User: What are the starting sequences, and how does the binder sit?
The target is Lmo1110 from the Terrabacteria group, possibly a single domain: MSGLTAELYELGFNCGIELEIYIQDTGIYTSLIIEGFRKGVDEPYQYDFYKQTFYPHYPNKVTVYGEHLRPSQLIERVERYFINRKKYMSERRNNT
The binder is a nanobody: QVQLVESGGGLAQAGGSLRLSCAASGRTSSLFAVAWFRQPPGKEREFVAAGRWNGGSTYYADSVKGRFTISRDNAKNTVYLQMNSLKPEDTAVYYCAARGFSRFSTSGEYDYWGQGTQVTVSS

The two are predicted to dock like this:
Amino acid sequence: MSGLTAELYELGFNCGIELEIYIQDTGIYTSLIIEGFRKGVDEPYQYDFYKQTFYPHYPNKVTVYGEHLRPSQLIERVERYFINRKKYMSERRNNT
Amino acid sequence: QVQLVESGGGLAQAGGSLRLSCAASGRTSSLFAVAWFRQPPGKEREFVAAGRWNGGSTYYADSVKGRFTISRDNAKNTVYLQMNSLKPEDTAVYYCAARGFSRFSTSGEYDYWGQGTQVTVSS
């Protein structure tokens, strides 16, 4: 297990393909997806981080949170997502 | 580059059971979701069930919920549709379909399709 895979596991992601696909299901229809890509075998991986709303027979909806991220930037962005998500949900609960 | 082959179709009586299989080959690790669709005689193809390729959430059309179960055998790259309490209205050609990852695709279309297997349910 790579260091990136271990860090993403700690953040709630399952590994689909080592260094290329990581997924966290957040609801019946929603997933956080991390896709890695590289320009060649010896090139470093870069990552896209996005939310997908998947309906099995309707168009998907996608919200992009980051693209072309290096591993350290990816981890920072994912951590910021969860901090902001937690703050947002707390504020909604307090305002009711 | 994924190929899907359905099998297990056939004739059943109302109230009976059948299990369909969908064998996947090729770059199956790139798949996000797998689904079953069906085309009843003289009607448009309709959604039946779907699941995540690597496990997790499952989805069912209301007409089959509680009677049909989608599952996957990870070791064999095979997806199953267990069909219980069959009704004559379940008669159709059943298709396996699969969908890969893409943040740019918002289409509801599936990328890969099998050839179909006939299910016939008699009274």
């Amino acid at each position: 297990m790579s260091g990136l895979t271990a860090e993403l596991y700690e953040l709630g992601f399952n590994c689909g393909i080592e260094l290329e696909i990581y997924i966290q299901d957040t609801g019946i229809y929603t997933s956080l997806i991390i896709e890695g890509f590289r320009k060649g075998v010896d090139e470093p991986y870069q990552y896209d981080f996005y939310k997908q709303t998947f309906y099995p027979h309707y168009p998907n909806k996608v919200t992009v949170y980051g693209e072309h991220l290096r591993p350290s930037q990816l981890i920072e962005r994912v951590e910021r997502y969860f901090i902001n998500r937690k703050k947002y949900m707390s504020e909604r609960r307090n305002n009711t | 580059q994924v190929q899907l082959v359905e099998s297990g179709g056939g004739l059943a009586q109302a109230g009976g059971s059948l299990r369909l299989s969908c064998a996947a080959s090729g770059r199956t690790s790139s798949l996000f979701a797998v689904a079953w669709f069906r085309q009843p005689p003289g009607k448009e193809r309709e959604f039946v069930a779907a699941g995540r390729w690597n496990g997790g959430s499952t989805y069912y059309a209301d007409s089959v919920k509680g009677r049909f179960t989608i599952s996957r055998d990870n070791a064999k790259n095979t997806v199953y549709l267990q069909m219980n309490s069959l009704k004559p209205e379940d008669t159709a050609v059943y298709y396996c379909a699969a969908r890969g990852f893409s943040r740019f695709s918002t289409s509801g279309e599936y990328d890969y399709w099998g050839q179909g297997t006939q299910v016939t349910v008699s009274s």

Advisor: The structures and binding outcomes here are all computed, not measured. Numbering runs sequentially along each chain, without an antibody scheme.

In CDR1, Phe32 rests on target Ile33, Gln52 and Phe54. In CDR2, Arg52 forms a salt bridge with target Asp25. In CDR3, Phe101 covers the target's Ile21, Ile23 and Ile33, while Arg103 pairs with its Asp48 and Glu67. This design is our first reference.

User: True or false: G56S, R99Y, F101I and T106Q together barely change predicted binding.

Advisor: False; it improves greatly, and this candidate becomes the reference. Ser56 in CDR2 gains a hydrogen bond to the target's Ile28 backbone, and Ile101 still covers the three isoleucines. Tyr99 and Gln106 give up bonds to target Asn60. No single edit can take the credit.

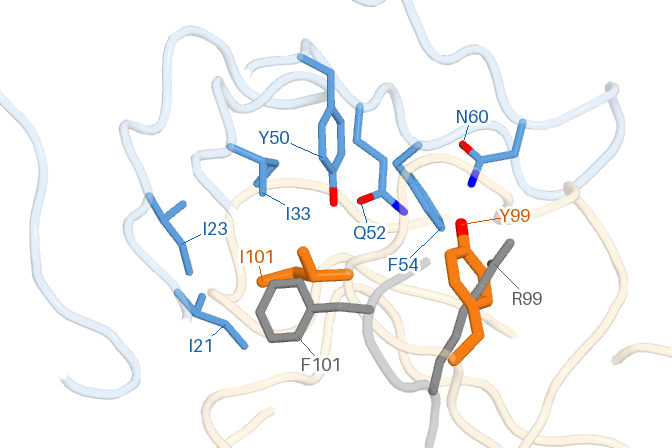
F101I and R99Y near target Ile21, Ile23, Ile33 and Phe54, with old side chains gray, new ones orange and target residues blue. Each close-up shows one of several predicted models, with close polar atoms joined by dashes; a bond that most other predictions lack is treated as absent in the text.

User: Is L31I with Y99E predicted to be enhancing, neutral or detrimental?

Advisor: Enhancing, so both edits join the reference. Tyr99 only grazed the target, whereas Glu99 hydrogen-bonds to its Gln52 and pairs with its Lys61. That probably explains the gain, though it isn't isolated, since neither residue at CDR1 position 31 makes steady contact.

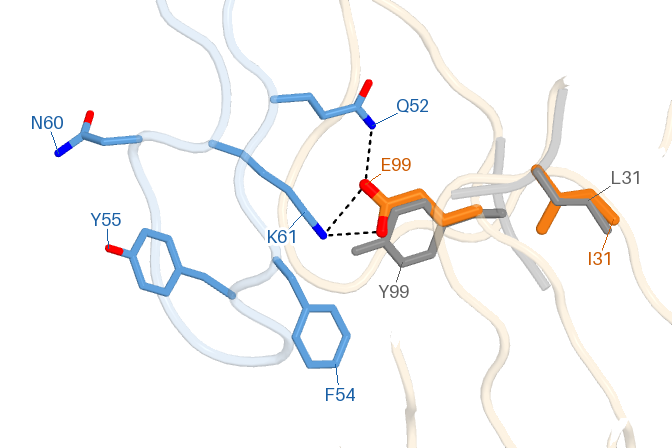
Y99E and L31I, with target Gln52, Asn60 and Lys61.

User: Up, down or flat: predicted binding after F32Y, N54Y, S57T and Y59L?

Advisor: Sharply down. Tyr32 gains hydrogen bonds, but Tyr54 in CDR2 loses Asn54's bond to target Asp25. The binder shifts, and CDR1 comes away from target Gly16 and Glu20, which may outweigh the new bonds.

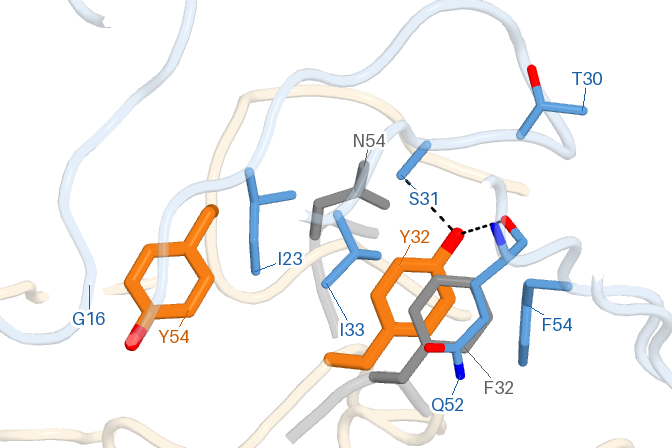
F32Y and N54Y, with target Gly16, Ile23, Ser31 and Gln52.

User: Does S29L improve predicted binding?

Advisor: No, it makes it much worse. Ser29 in CDR1 nestles against target Gly16 and Ile17, hydrogen-bonding to the glycine's backbone. Leucine cannot make that side-chain bond and keeps no steady contact, suggesting a site for something small and polar.

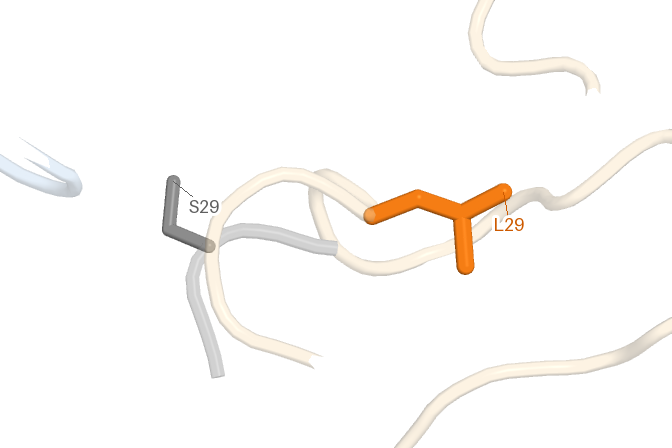
S29L, with the old binder laid onto the new pose.

User: How does a candidate with F32Q, G51A, S107A and Y110E compare?

Advisor: It is predicted to fall far below the reference, with no reliable binding arrangement. It removes Phe32's ring from target Phe54 and Ser107's hydroxyl from the target's Tyr58 backbone. Either loss could matter.

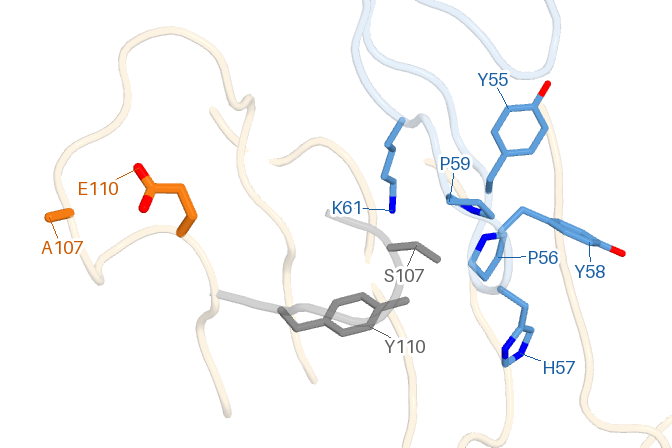
S107A and Y110E laid onto the earlier pose, near target Pro56, Tyr58 and Pro59.

User: True or false: E99K with F104Y leaves predicted binding nearly unchanged.

Advisor: False; it deteriorates. Lys99 finds new hydrogen bonds along the target loop from Tyr55 to Asn60, but loses glutamate's links to target Gln52 and Lys61. A positive charge may suit that neighborhood less well. Tyr104 in CDR3, like Phe104, makes no steady contact.

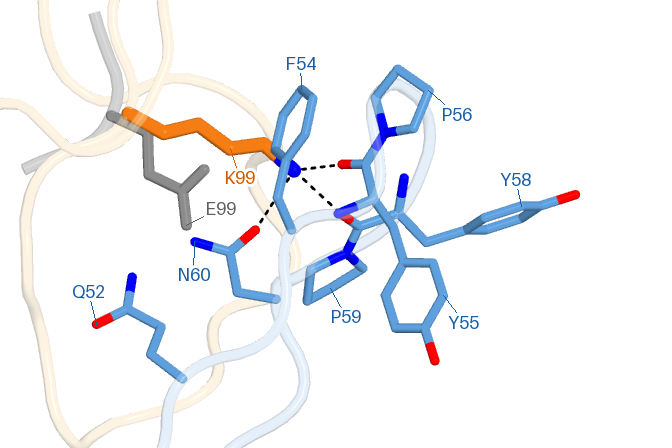
E99K, with target Gln52, Tyr55, Tyr58 and Asn60.

User: How would you classify the predicted effect of Y59M?

Advisor: Neutral, so the reference keeps its tyrosine. Tyr59 in CDR2 lies against target Pro56 and His57, and methionine against Phe54 and Pro56. Nonpolar contact seems sufficient here, even without a ring.

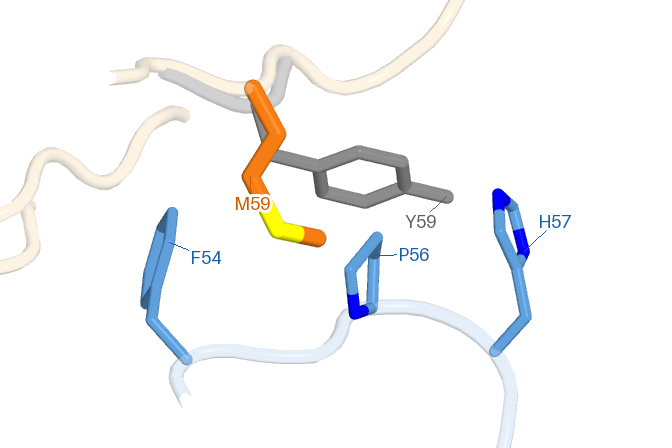
Y59M, with target Phe54, Pro56 and His57.

User: Which way does predicted binding go with T58W, I101T, R103W and Y110N?

Advisor: Far down, and the model cannot place the binder confidently. Thr101 brings polarity to a side chain that faced the target's isoleucines, and Trp103 cannot form arginine's two salt bridges. Both are plausible causes. The replaced Thr58 and Tyr110 had no steady contacts.

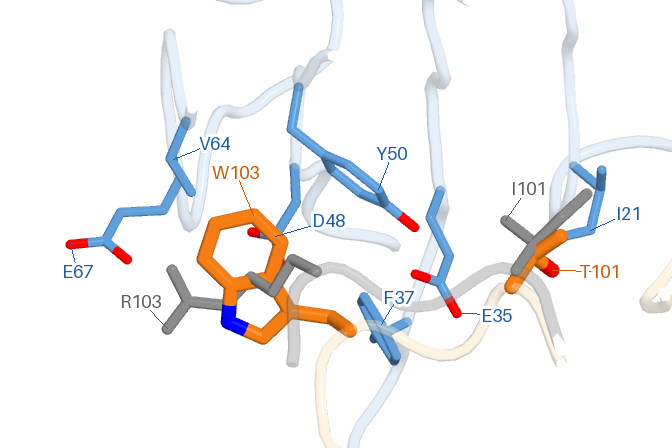
R103W and I101T laid onto the earlier pose, near target Ile21, Asp48 and Glu67.

User: Do S57R, E99V, R103M and S105T improve predicted binding?

Advisor: No, they weaken it greatly. Met103 still lies against target Asp48, Tyr50 and Glu67, but offers no charge. Val99 loses the salt bridge to target Lys61, and the binder shifts. The missing charge pairs are a likely cause.

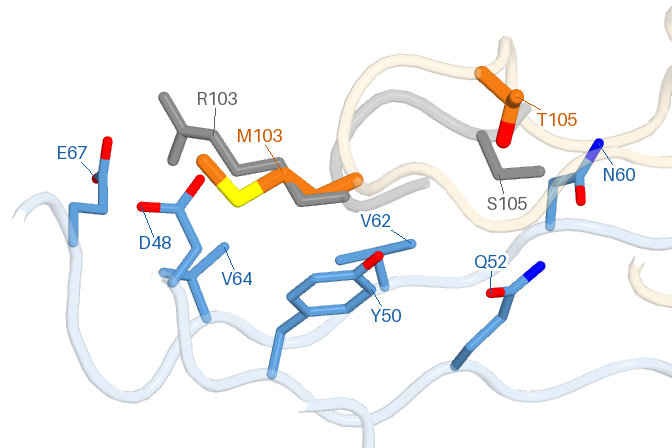
R103M and S105T, with target Asp48, Tyr50, Asn60 and Glu67.

User: How do S29A, F32V, E99Q and D111V fare together?

Advisor: They probably underperform the reference. Ala29 still touches target Gly16 but loses the hydrogen bond. Val32 keeps only target Phe54 among phenylalanine's partners, and uncharged Gln99 loses target Lys61. Several modest losses may add up.

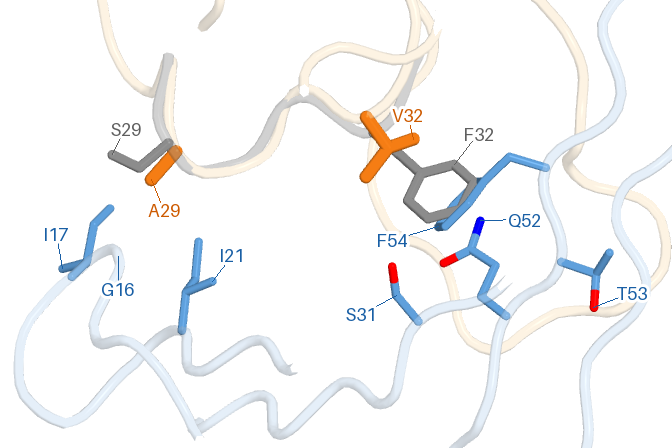
S29A and F32V, with target Gly16, Ile17, Gln52 and Phe54.

User: True or false: R52I has little effect on predicted binding.

Advisor: False; it deteriorates severely, leaving no dependable pose. Arg52 pairs with target Asp25, hydrogen-bonds to Ser31 and leans on Phe54. Isoleucine can supply neither polar interaction, so this arginine looks like an anchor.

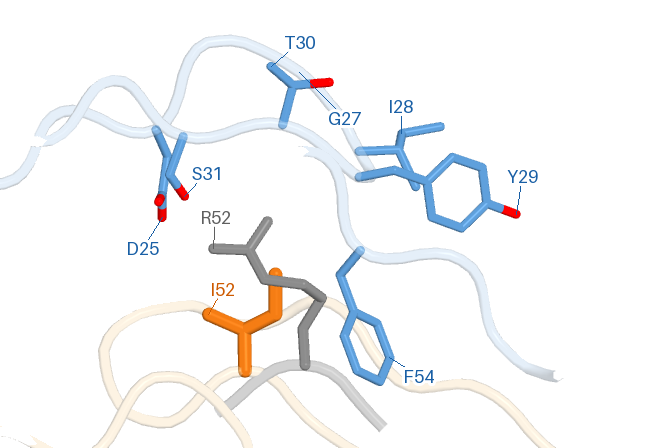
R52I, with target Asp25, Ser31 and Phe54.

User: Are S29L, R52L, S56T and G100S together predicted to be enhancing, neutral or detrimental?

Advisor: Strongly detrimental. Leu52 touches target Tyr29 and Phe54 but loses the salt bridge. Thr56 and Ser100 lose hydrogen bonds to target Ile28 and Gln52 respectively, and the binder shifts. S29L is already costly alone, so the other edits' shares are unclear.

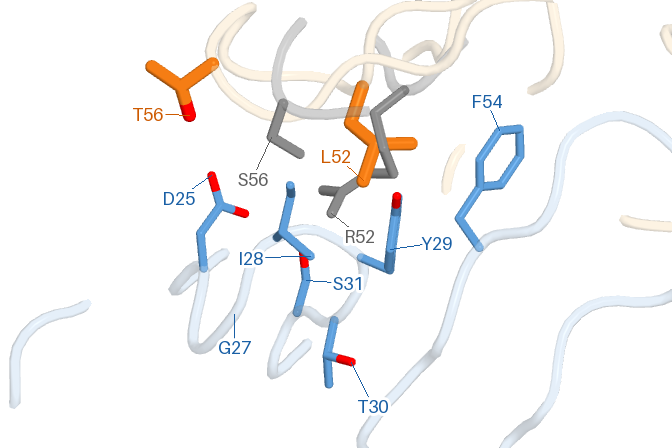
R52L and S56T, with target Asp25, Ile28, Tyr29 and Phe54.

User: Up, down or flat: predicted binding after F104R?

Advisor: Up, making this the reference. Phe104 had no steady partner, while Arg104 joins Arg103 in pairing with target Asp48. This acidic patch apparently welcomes another positive charge, and the gain comes despite Glu99 losing its bridge to target Lys61.

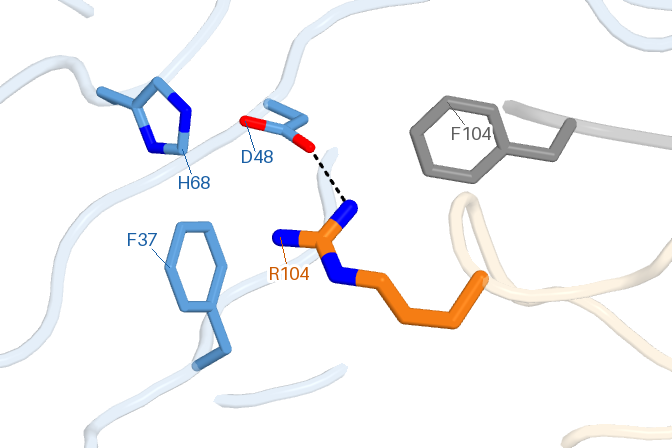
F104R, with the old binder laid onto the new pose, near target Phe37, Asp48 and His68.

User: Do S30P, G51L, I101A and D111G improve predicted binding?

Advisor: No, it becomes much worse, with no trustworthy pose. Ala101 is probably too short to cover the target's isoleucines, and Gly111 removes the aspartate that now bonds to target Asn60. Pro30 and Leu51 could also distort their loops.

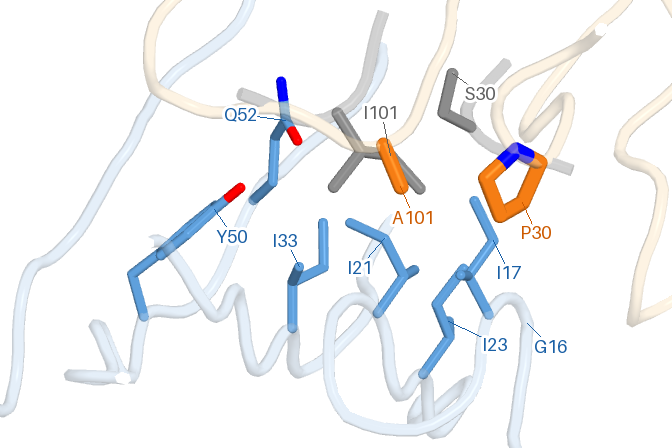
I101A and S30P, with target Ile17, Ile21, Ile23 and Ile33.

User: How does R104L compare with the reference?

Advisor: It is expected to do far worse. The salt bridge to target Asp48 disappears. Leucine, like phenylalanine and tyrosine here, finds no steady contact, which suggests that this position needs charge more than bulk.

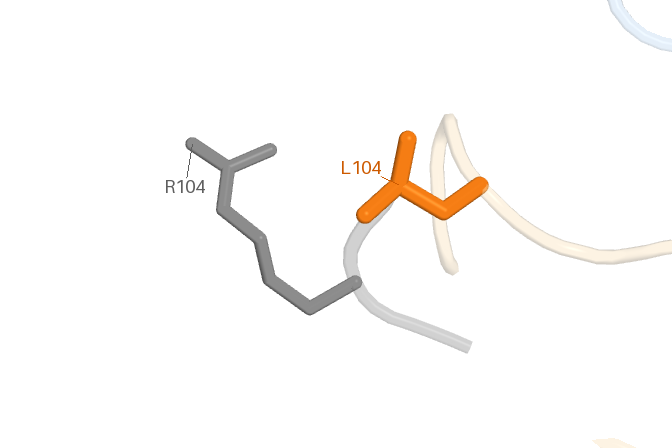
R104L, with the old binder laid onto the new pose.

User: True or false: Y110S hardly changes predicted binding.

Advisor: False; it drops steeply. In the current reference, Tyr110 in CDR3 rests on target Pro59 and hydrogen-bonds to the Pro56 backbone. Serine keeps a hydroxyl but apparently lacks the reach, and both contacts vanish.

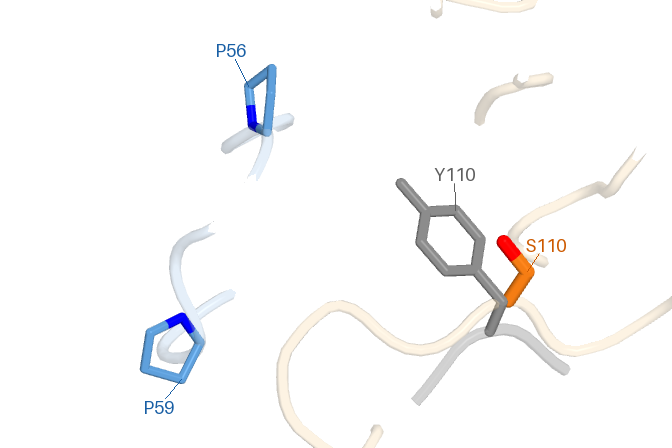
Y110S, with target Pro56 and Pro59.

User: How would you classify the predicted effect of F32L with S56N?

Advisor: Strongly detrimental, and the binder's placement becomes uncertain. Leucine may fit target Gln52, Thr53 and Phe54 less well than a flat ring, and asparagine may disturb serine's bond to target Ile28. The two effects cannot be separated.

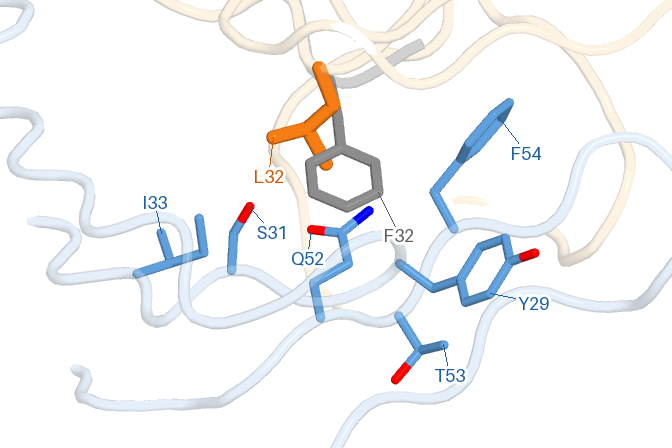
F32L, with target Gln52, Thr53 and Phe54.

User: Which design comes out best, and what does this target want?

Advisor: The best carries L31I, G56S, R99E, F101I, F104R and T106Q. It has a confidently modelled interface and is predicted to bind far better than the start.
Its sequence is: QVQLVESGGGLAQAGGSLRLSCAASGRTSSIFAVAWFRQPPGKEREFVAAGRWNGSSTYYADSVKGRFTISRDNAKNTVYLQMNSLKPEDTAVYYCAAEGISRRSQSGEYDYWGQGTQVTVSS

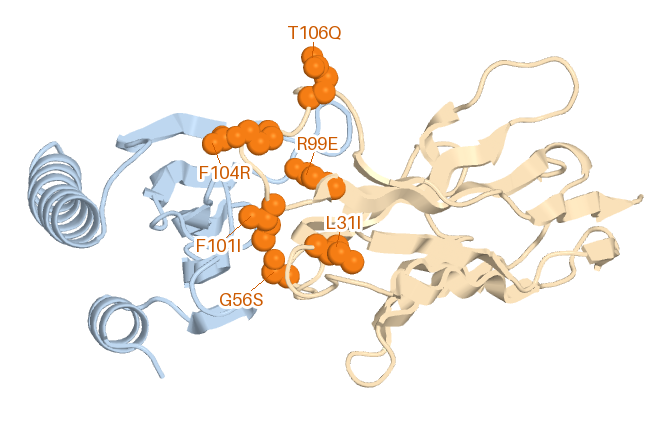
The final complex, with the target pale blue, the binder pale orange and side chains that differ from the start as orange spheres.

The predictions favor arginines facing the target's acids: binder Arg52 at Asp25, and binder Arg103 and Arg104 at Asp48, with Arg103 also reaching Glu67. They favor a small hydrogen-bonding Ser29 against target Gly16 and a long aromatic Tyr110 against the target's proline-containing loop. Single edits support positions 29, 52, 104 and 110, and show that position 59 tolerates methionine.

Combined edits give weaker support for binder Phe32 on target Phe54, Ser56 at target Ile28, Glu99 near target Gln52 and Asn60, and a sizeable hydrophobic residue at 101 over the target's isoleucines.

The predictions argue against replacing those arginines with nonpolar residues, putting leucine at 29, or shrinking the side chains at 32, 101 and 110.